# Mutating a minibinder against a Eubacteriales phosphoesterase

The target is a phosphoesterase from Eubacteriales, possibly a single domain of it.

Target sequence: MIDAENRKVKKRILIISDSHRHSEYVKVAIDKSGPFDMLIHLGDIEEDPAKIREWAGCPCYFVRGNCDYDNKLQMCHIINLPPHRIFAVHGHRYSIREDTLRLEYAAKEVGCDIALFGHTHVPYIFEAPDIKIVNPGSCALPRQYDRKKTYVVLEQDEAGDVKFTFCNLDRAE

Starting minibinder: QSYEDYTPEQQAELERIKAKSPKNYQKMKRYFVDEKGVDEEALKKRYEERKEEKIARKFKEYLARQAAQ

Here is the predicted structure of the unmutated complex.
């Protein structure tokens, strides 16, 4: 079968955001689409992330959102996924409601070719040869037309190429 | 699917979306080129790419709504 010769997935990363006191939705995403090698939460958690760490069972990165008052959360993570580098922020400090250009150039200044953000509660993807910019939407309080609670699975194959798949919590995908 | 394969109603909506897209290039040029030193030709290219992507996304949403009626 021609399809059986697709390149193998080497790493799987959960990208999720804006859970707003509903960390149980992060657990649902882990259960539906796991296991993962890494979890990246892009902010507005509004509760202790310890439960998410336990459920994930893998390295977790938690970004501080505008509704998070936990000063132990970092505003930015730079995450290596060779040959890629990921710039992960919430977005609220980058005028993200206007466009993604400030975010793009901030990511490029530090050598990142993937930029992740949240804050808007609206799924978004932009892909160019030099950068990919992704927002998983909100797993709890979606604002786009279909109101589906969303997250993203990033898969990296054995050649290092990345693919972003938008998933939702409300039903089988 | 090429532009010519869309219905006249769909073509009109695409043109409406194109005409309505905001143009704020001077604000971006001031911030990125004048203040941050970003190459202006690179900025223009990215600005047009983002504009084209936004138009395509809005049109895709329109087509999805039309199909759901």
């Amino acid at each position: 079968m021609i399809d059986a010769e697709n390149r193998k997935v080497k790493k799987r990363i959960l990208i999720i955001s804006d859970s707003h006191r509903h960390s149980e939705y992060v657990k649902v995403a882990i259960d539906k689409s796991g296991p993962f090698d890494m979890l990246i939460h892009l902010g507005d958690i509004e509760e202790d992330p310890a439960k998410i760490r336990e459920w994930a069972g893998c390295p977790c990165y938690f970004v501080r959102g505008n509704c998070d008052y936990d000063n132990k959360l970092q505003m930015c993570h730079i995450i290596n996924l060779p040959p890629h580098r990921i710039f992960a922020v919430h977005g609220h400090r980058y005028s993200i409601r206007e466009d993604t250009l400030r975010l793009e150039y901030a990511a490029k200044e530090v050598g990142c070719d993937i930029a992740l953000f949240g804050h808007t509660h609206v799924p978004y993807i932009f892909e160019a040869p030099d950068i990919k910019i992704v927002n998983p939407g909100s797993c709890a309080l979606p604002r786009q037309y279909d109101r589906k609670k969303t997250y993203v699975v990033l898969e990296q194959d054995e050649a290092g190429d990345v693919k972003f798949t938008f998933c939702n919590l409300d039903r089988a995908e | 699917q090429s532009y010519e394969d869309y219905t006249p109603e769909q073509q009109a909506e695409l043109e409406r979306i194109k005409a309505k897209s905001p143009k704020n290039y001077q604000k971006m040029k001031r911030y990125f080129v004048d203040e941050k030193g970003v190459d202006e030709e690179a900025l223009k290219k990215r600005y047009e790419e983002r504009k084209e992507e936004k138009i395509a996304r809005k049109f895709k949403e329109y087509l999805a709504r039309q199909a759901a009626q």

Every structure and binding outcome here is a computer prediction, not a measurement.

## Tyr31Glu and Phe32Glu

Each mutant is compared with the template, the best design so far. For now this is the starting binder, which has no reliable pose, so we cannot say what these helix 2 aromatics touch. The mutant's predicted affinity comes out behind. It too lacks a dependable pose, so contacts cannot explain the loss.

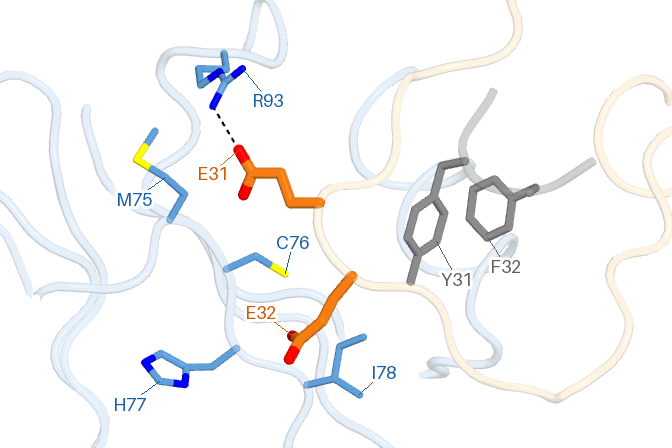
Tyr31Glu and Phe32Glu near target Met75, Cys76, His77, Ile78 and Arg93, with the old binder laid onto the new pose (old side chains gray, new orange, target blue). Here and below, any dashes link polar atoms that lie close in one sampled model; the text follows the consensus of the predictions, so the two can differ.

## Arg46Val and Arg57Val

Both binder arginines sit in helix 3, with no known partners. The pair of mutations seems to disfavor complex formation in the model. Short, branched valines replace long, charged side chains and suit a helix less well, but without a settled pose the cause stays open.

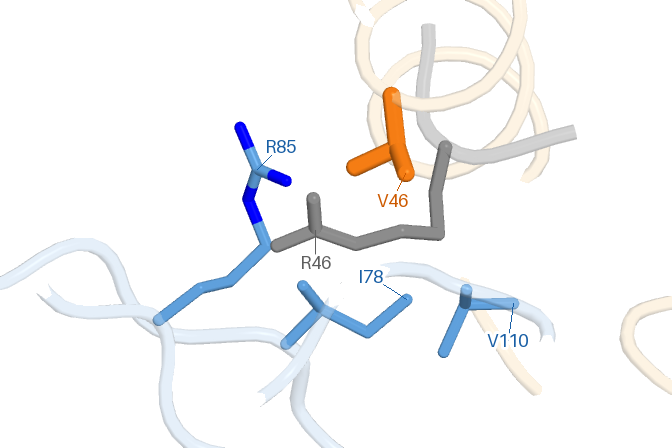
Arg46Val near target Ile78, Arg85 and Val110, with the old binder laid onto the new pose.

## Tyr31Phe and Val38Ala

Binder Tyr31 loses its hydroxyl, and Val38, in the loop after helix 2, shrinks; neither has assignable contacts. This mutant is predicted to grip the target worse. Its placement is also uncertain, and neither mutation can be singled out.

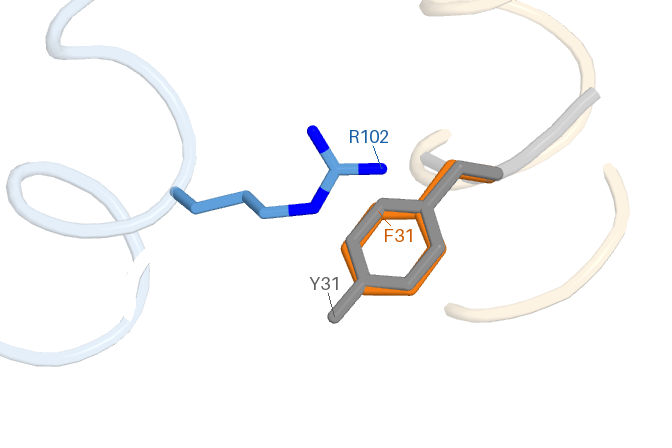
Tyr31Phe with target Arg102.

## Met28Lys and Arg46Lys

Lysines replace binder Met28 in helix 2 and Arg46 in helix 3, whose partners are undefined. Computed affinity stands below the template's. One mutation adds a charge and the other keeps one, but no trustworthy pose shows which matters.

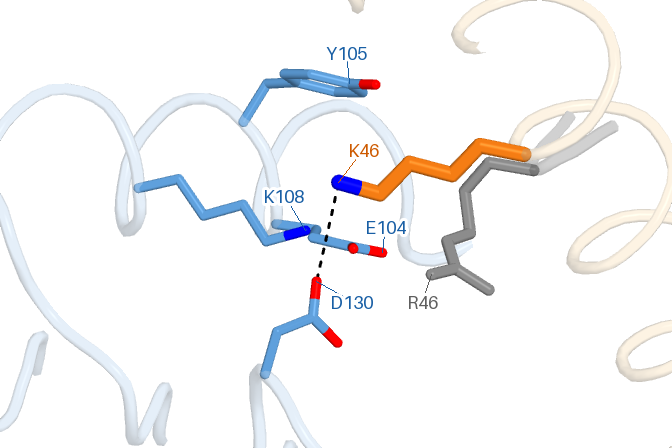
Arg46Lys near target Glu104, Tyr105, Lys108 and Asp130, with the old binder laid onto the new pose.

## Arg50Glu and Arg57Gln

These mutations reverse one charge and remove another on the binder's helix 3, where contacts are still unknown. By prediction, the mutant probably binds worse. It finds no clear pose either, so an electrostatic explanation would be a guess.

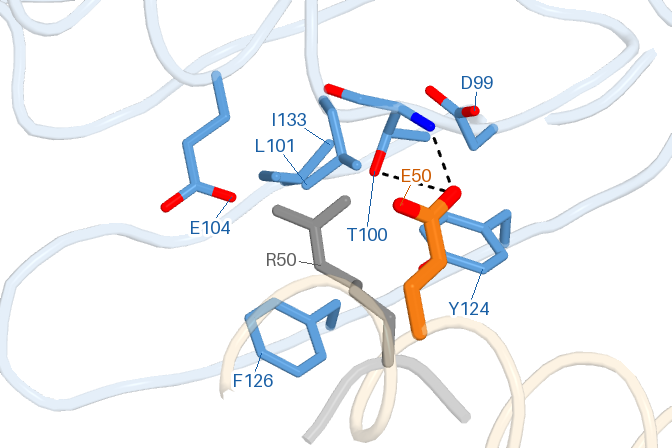
Arg50Glu with target Asp99, Thr100, Leu101, Glu104, Tyr124, Phe126 and Ile133.

## Phe32Tyr and Glu49Pro

Binder Phe32 gains a hydroxyl and Glu49 becomes proline, again with no established contacts to start from. The modelled outcome is a loss of engagement. The pose remains unresolved, though proline, lacking a backbone NH, may disturb helix 3.

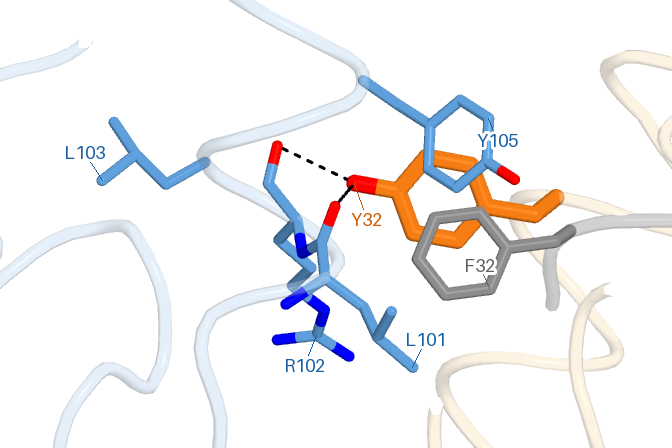
Phe32Tyr with target Leu101, Arg102, Leu103 and Tyr105.

## Arg50Lys

Binder Arg50, in helix 3 and without defined partners, becomes a slimmer residue of the same charge. Predicted affinity comes out ahead, and this mutant becomes the template.

A credible pose now appears. Lys50 hydrogen-bonds to target Thr100, including its backbone, forms a salt bridge with Glu104, and lies against Leu101 and Phe126. Lysine likely suits this spot because its carbon chain can cover hydrophobic surface while its compact charged tip reaches the polar partners.

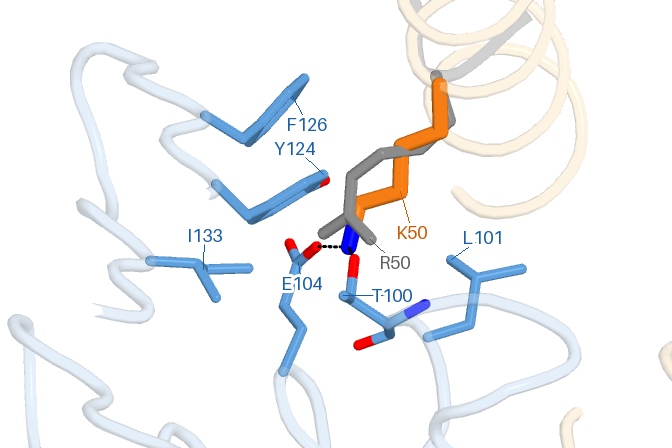
Arg50Lys with target Thr100, Leu101, Glu104, Tyr124, Phe126 and Ile133.

## Leu43Val and Glu61Ser

In the binder's helix 3, Leu43 rests on target Leu101 and Tyr105, while Glu61 makes no lasting contact. The mutations seem to disfavor the modelled complex. The pose becomes unreliable again. Valine may be too short to fill leucine's place, though the serine's effect cannot be separated out.

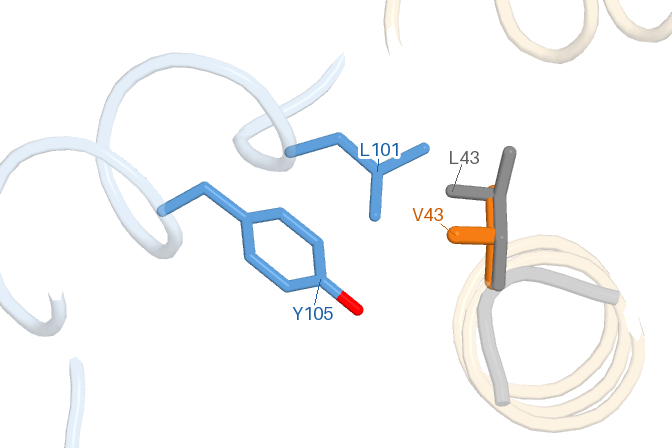
Leu43Val with target Leu101 and Tyr105.

## Phe32Leu and Arg65Trp

Binder Phe32 nestles against target Leu101, Arg102 and Tyr105, and Arg65, late in helix 3, leans on Tyr145. The mutant is expected to grip about the same, so the template stays. Leu32 keeps Leu101 and Tyr105 but lets go of Arg102, while Trp65 still meets Tyr145. Both changes may be neutral, or they may cancel.

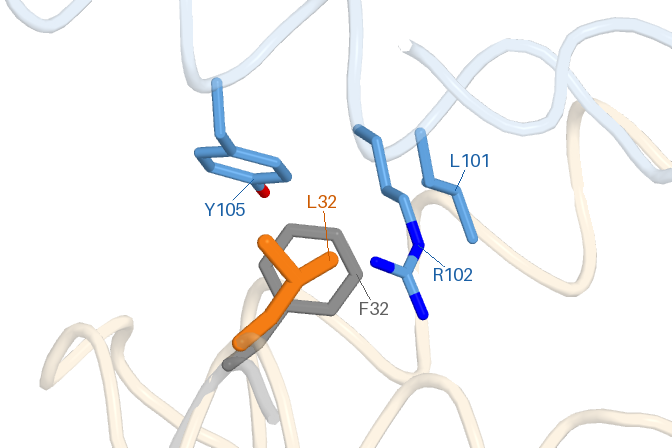
Phe32Leu with target Leu101, Arg102 and Tyr105.

## Ala42Ser and Lys50Arg

Binder Ala42, in helix 3, only grazes target Tyr105; Lys50 engages Thr100, Leu101, Glu104 and Phe126. Predicted affinity stands below the template's.

Ser42 is as marginal as the alanine. Arg50 keeps most of lysine's contacts but loses the hydrogen bond to the Thr100 backbone, and binder Arg46 comes off Phe126. Arginine's broad tip probably fits less well, which agrees with the earlier single mutation here.

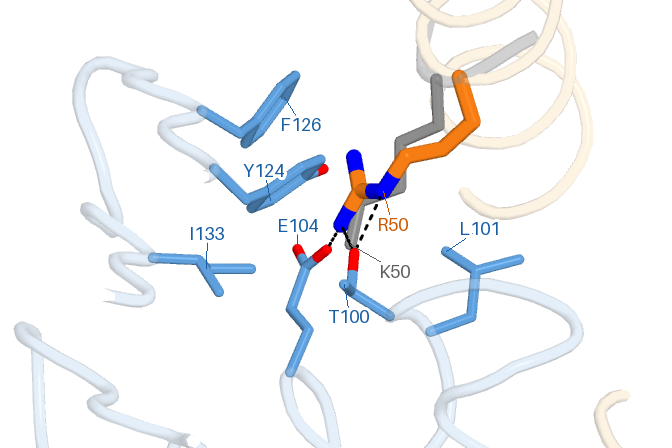
Lys50Arg with target Thr100, Leu101, Glu104, Tyr124, Phe126 and Ile133.

## Lys36Arg and Lys50Glu

Binder Lys36, in helix 2, brushes target Glu109, while Lys50 pairs with Glu104 beside Thr100. In the model, this mutant probably binds worse.

Arg36 gains a salt bridge to Glu109. Glu50 hydrogen-bonds to target Thr100 and Tyr124 and sits against Asp99, but abandons Glu104, Leu101 and Phe126. The pose shifts, and binder Arg57 leaves Tyr124. A negative charge among the target's acidic residues plausibly costs more than the new salt bridge returns.

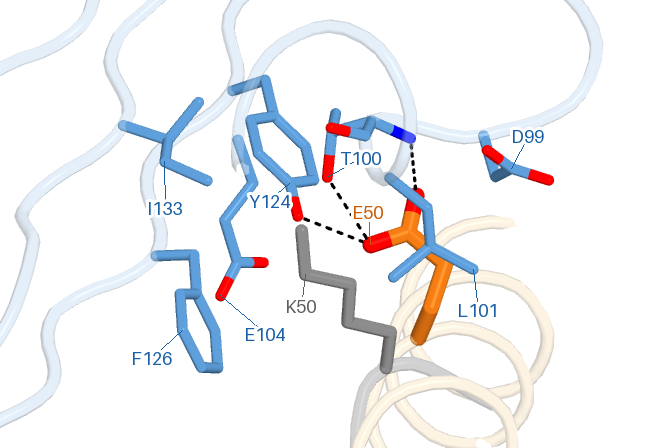
Lys50Glu with target Asp99, Thr100, Leu101, Glu104, Tyr124, Phe126 and Ile133.

## Phe32Trp

Binder Phe32 spans Leu101, Arg102 and Tyr105 on a target helix. Enlarging its ring brings a predicted loss of engagement. Trp32 retains Arg102 and Tyr105 but misses Leu101, and binder Tyr31 loses Arg102. Tryptophan appears too bulky for a site where the smaller phenylalanine and leucine both reach Leu101.

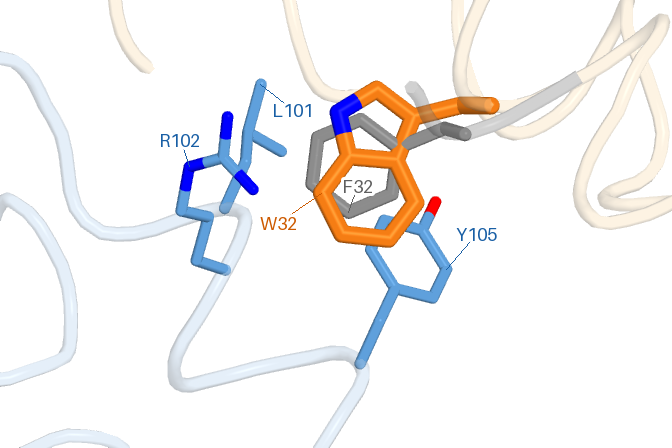
Phe32Trp with target Leu101, Arg102 and Tyr105.

## Lys54Asp and Arg65Trp

On the binder's helix 3, Lys54 scarcely reaches target Glu98, and Arg65 lies against Tyr145. Computed affinity comes out ahead, and both mutations enter the template.

Asp54 only skims target Tyr124, while Trp65 covers Tyr145 and Asp146. Elsewhere, binder Glu13 now touches and hydrogen-bonds to Tyr145, and binder Pro22 meets Glu98. The broad indole may help seat this target loop, but Trp65 gave no net gain alongside Phe32Leu, so the credit belongs to the pair.

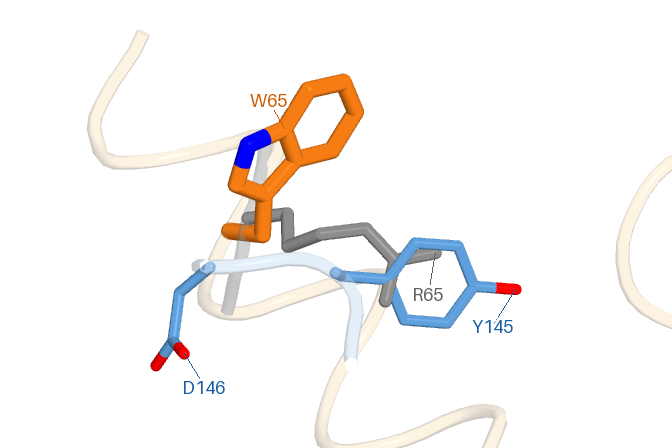
Arg65Trp with target Tyr145 and Asp146, with the old binder laid onto the new pose.

## Tyr31Phe

Binder Tyr31 lies against target Arg102, and this time its hydroxyl is the only thing removed. The mutation seems to strongly disfavor the predicted complex. No reliable pose survives. The hydroxyl evidently matters to the model, but Tyr31 shows no hydrogen bond to the target, so its contacts do not explain so large a drop.

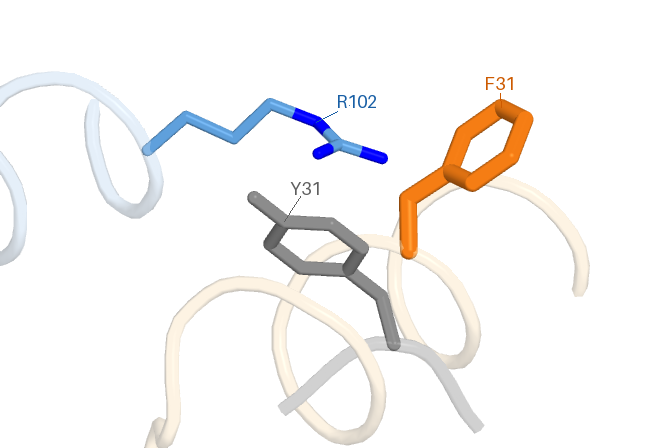
Tyr31Phe with target Arg102, with the mutant laid onto the template's pose.

## Val38Tyr and Glu61Ser

The binder's loop residue Val38 touches target Tyr105, and Glu61 is at the fringe of target Pro123, Gln144 and Tyr145. This mutant is predicted to grip better and becomes the template.

Tyr38 keeps Tyr105 and adds a hydrogen bond to Glu109, while Ser61 stays peripheral. Binder Arg57 gains a hydrogen bond to the target's Ile125 backbone, although Pro22 eases away from Glu98. Tyrosine plausibly helps by offering a ring for packing and a hydroxyl for the acid, but neither mutation is tested alone.

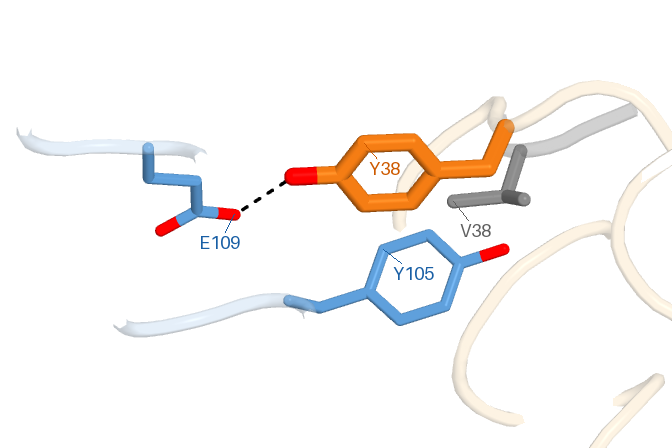
Val38Tyr with target Tyr105 and Glu109.

## Lys27Arg and Arg57Met

Binder Lys27, in helix 2, forms a salt bridge with target Glu98, close to the like-charged Arg102. Binder Arg57 rests on Tyr124 and hydrogen-bonds to the Ile125 backbone. Modelled affinity after both mutations stands below the template's.

Arg27 keeps the salt bridge and avoids Arg102. Met57 packs against Tyr124 and Ile125 but cannot donate a side-chain hydrogen bond. That missing bond to the target strand is the likelier cost, though the two effects are not separated.

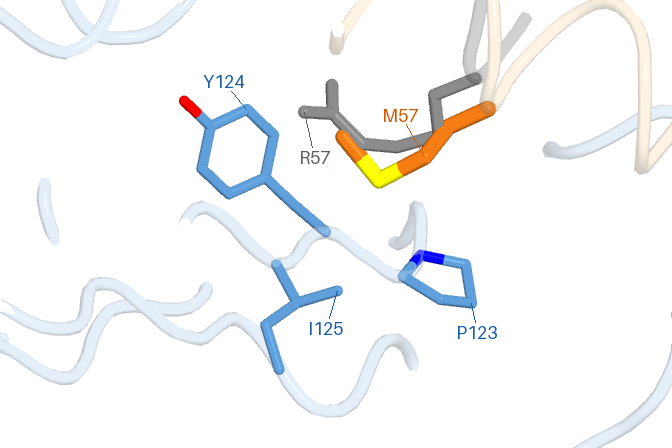
Arg57Met with target Pro123, Tyr124 and Ile125.

## Pro22Glu

Binder Pro22, in the loop before helix 2, makes only glancing contact with target Glu98. By prediction, the mutant probably binds far worse.

Glu22 finds no stable partner. Binder Ala64 gains contact with target Tyr145, but Glu13 loses its hydrogen bond to Tyr145, Glu53 leaves Phe126, and Arg57 loses its bond to Ile125. Such scattered losses suggest that proline's rigidity helps position the helices; repulsion from the target's Glu98 and Asp99 may also contribute.

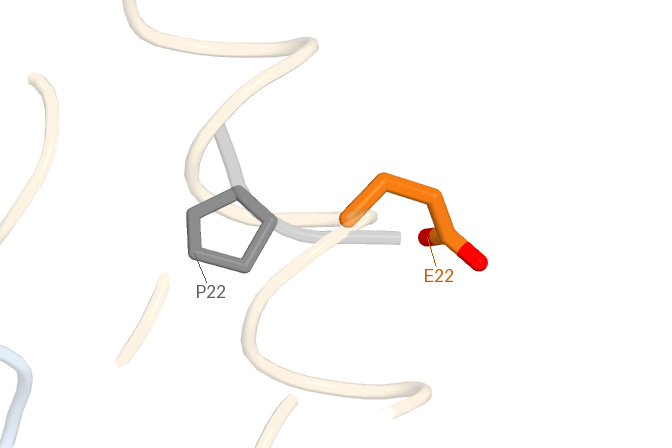
Pro22Glu, with the old binder laid onto the new pose and no target residue close enough to draw.

## What this target wants from a binder

The best design carries Val38Tyr, Arg50Lys, Lys54Asp, Glu61Ser and Arg65Trp. It has a confidently modelled interface and is predicted to bind far better than the start.

Final minibinder: QSYEDYTPEQQAELERIKAKSPKNYQKMKRYFVDEKGYDEEALKKRYEEKKEEDIARKFKSYLAWQAAQ

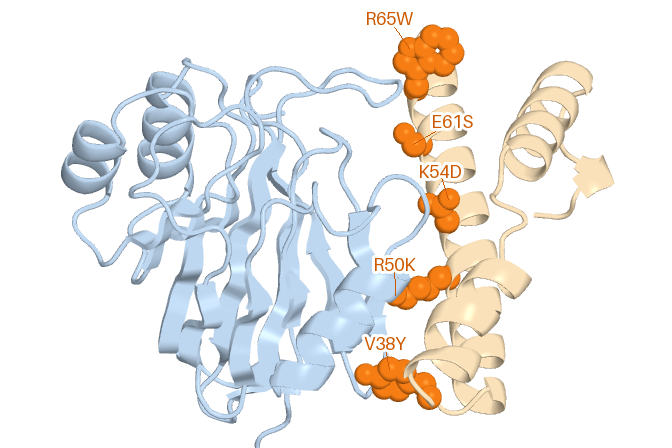
The whole final complex, target pale blue and binder pale orange, with side chains that differ from the start as orange spheres.

The predictions favor hydrophobic cover for the target helix bearing Leu101, Arg102 and Tyr105, supplied by binder Met28, Tyr31, Phe32, Leu43 and Tyr47. Position 31 wants tyrosine specifically, and position 32 phenylalanine or perhaps leucine.

Beside this patch, they favor lysine at binder position 50, joining target Thr100, Glu104 and Phe126. Polar partners surround it: binder Arg46 pairs with Glu104 and Asp130, Lys27 with Glu98, and Asn24 with Asp99. With less certainty, since these come from double mutants, they favor tyrosine at 38 for Tyr105 and Glu109, arginine at 57 for the Ile125 backbone, and tryptophan at 65, which joins binder Tyr62 and Glu13 around target Tyr145.

The predictions argue against arginine or glutamate at 50, tryptophan at 32, phenylalanine at 31 and probably a shorter side chain at 43. They also favor keeping Pro22, which matters despite hardly touching the target.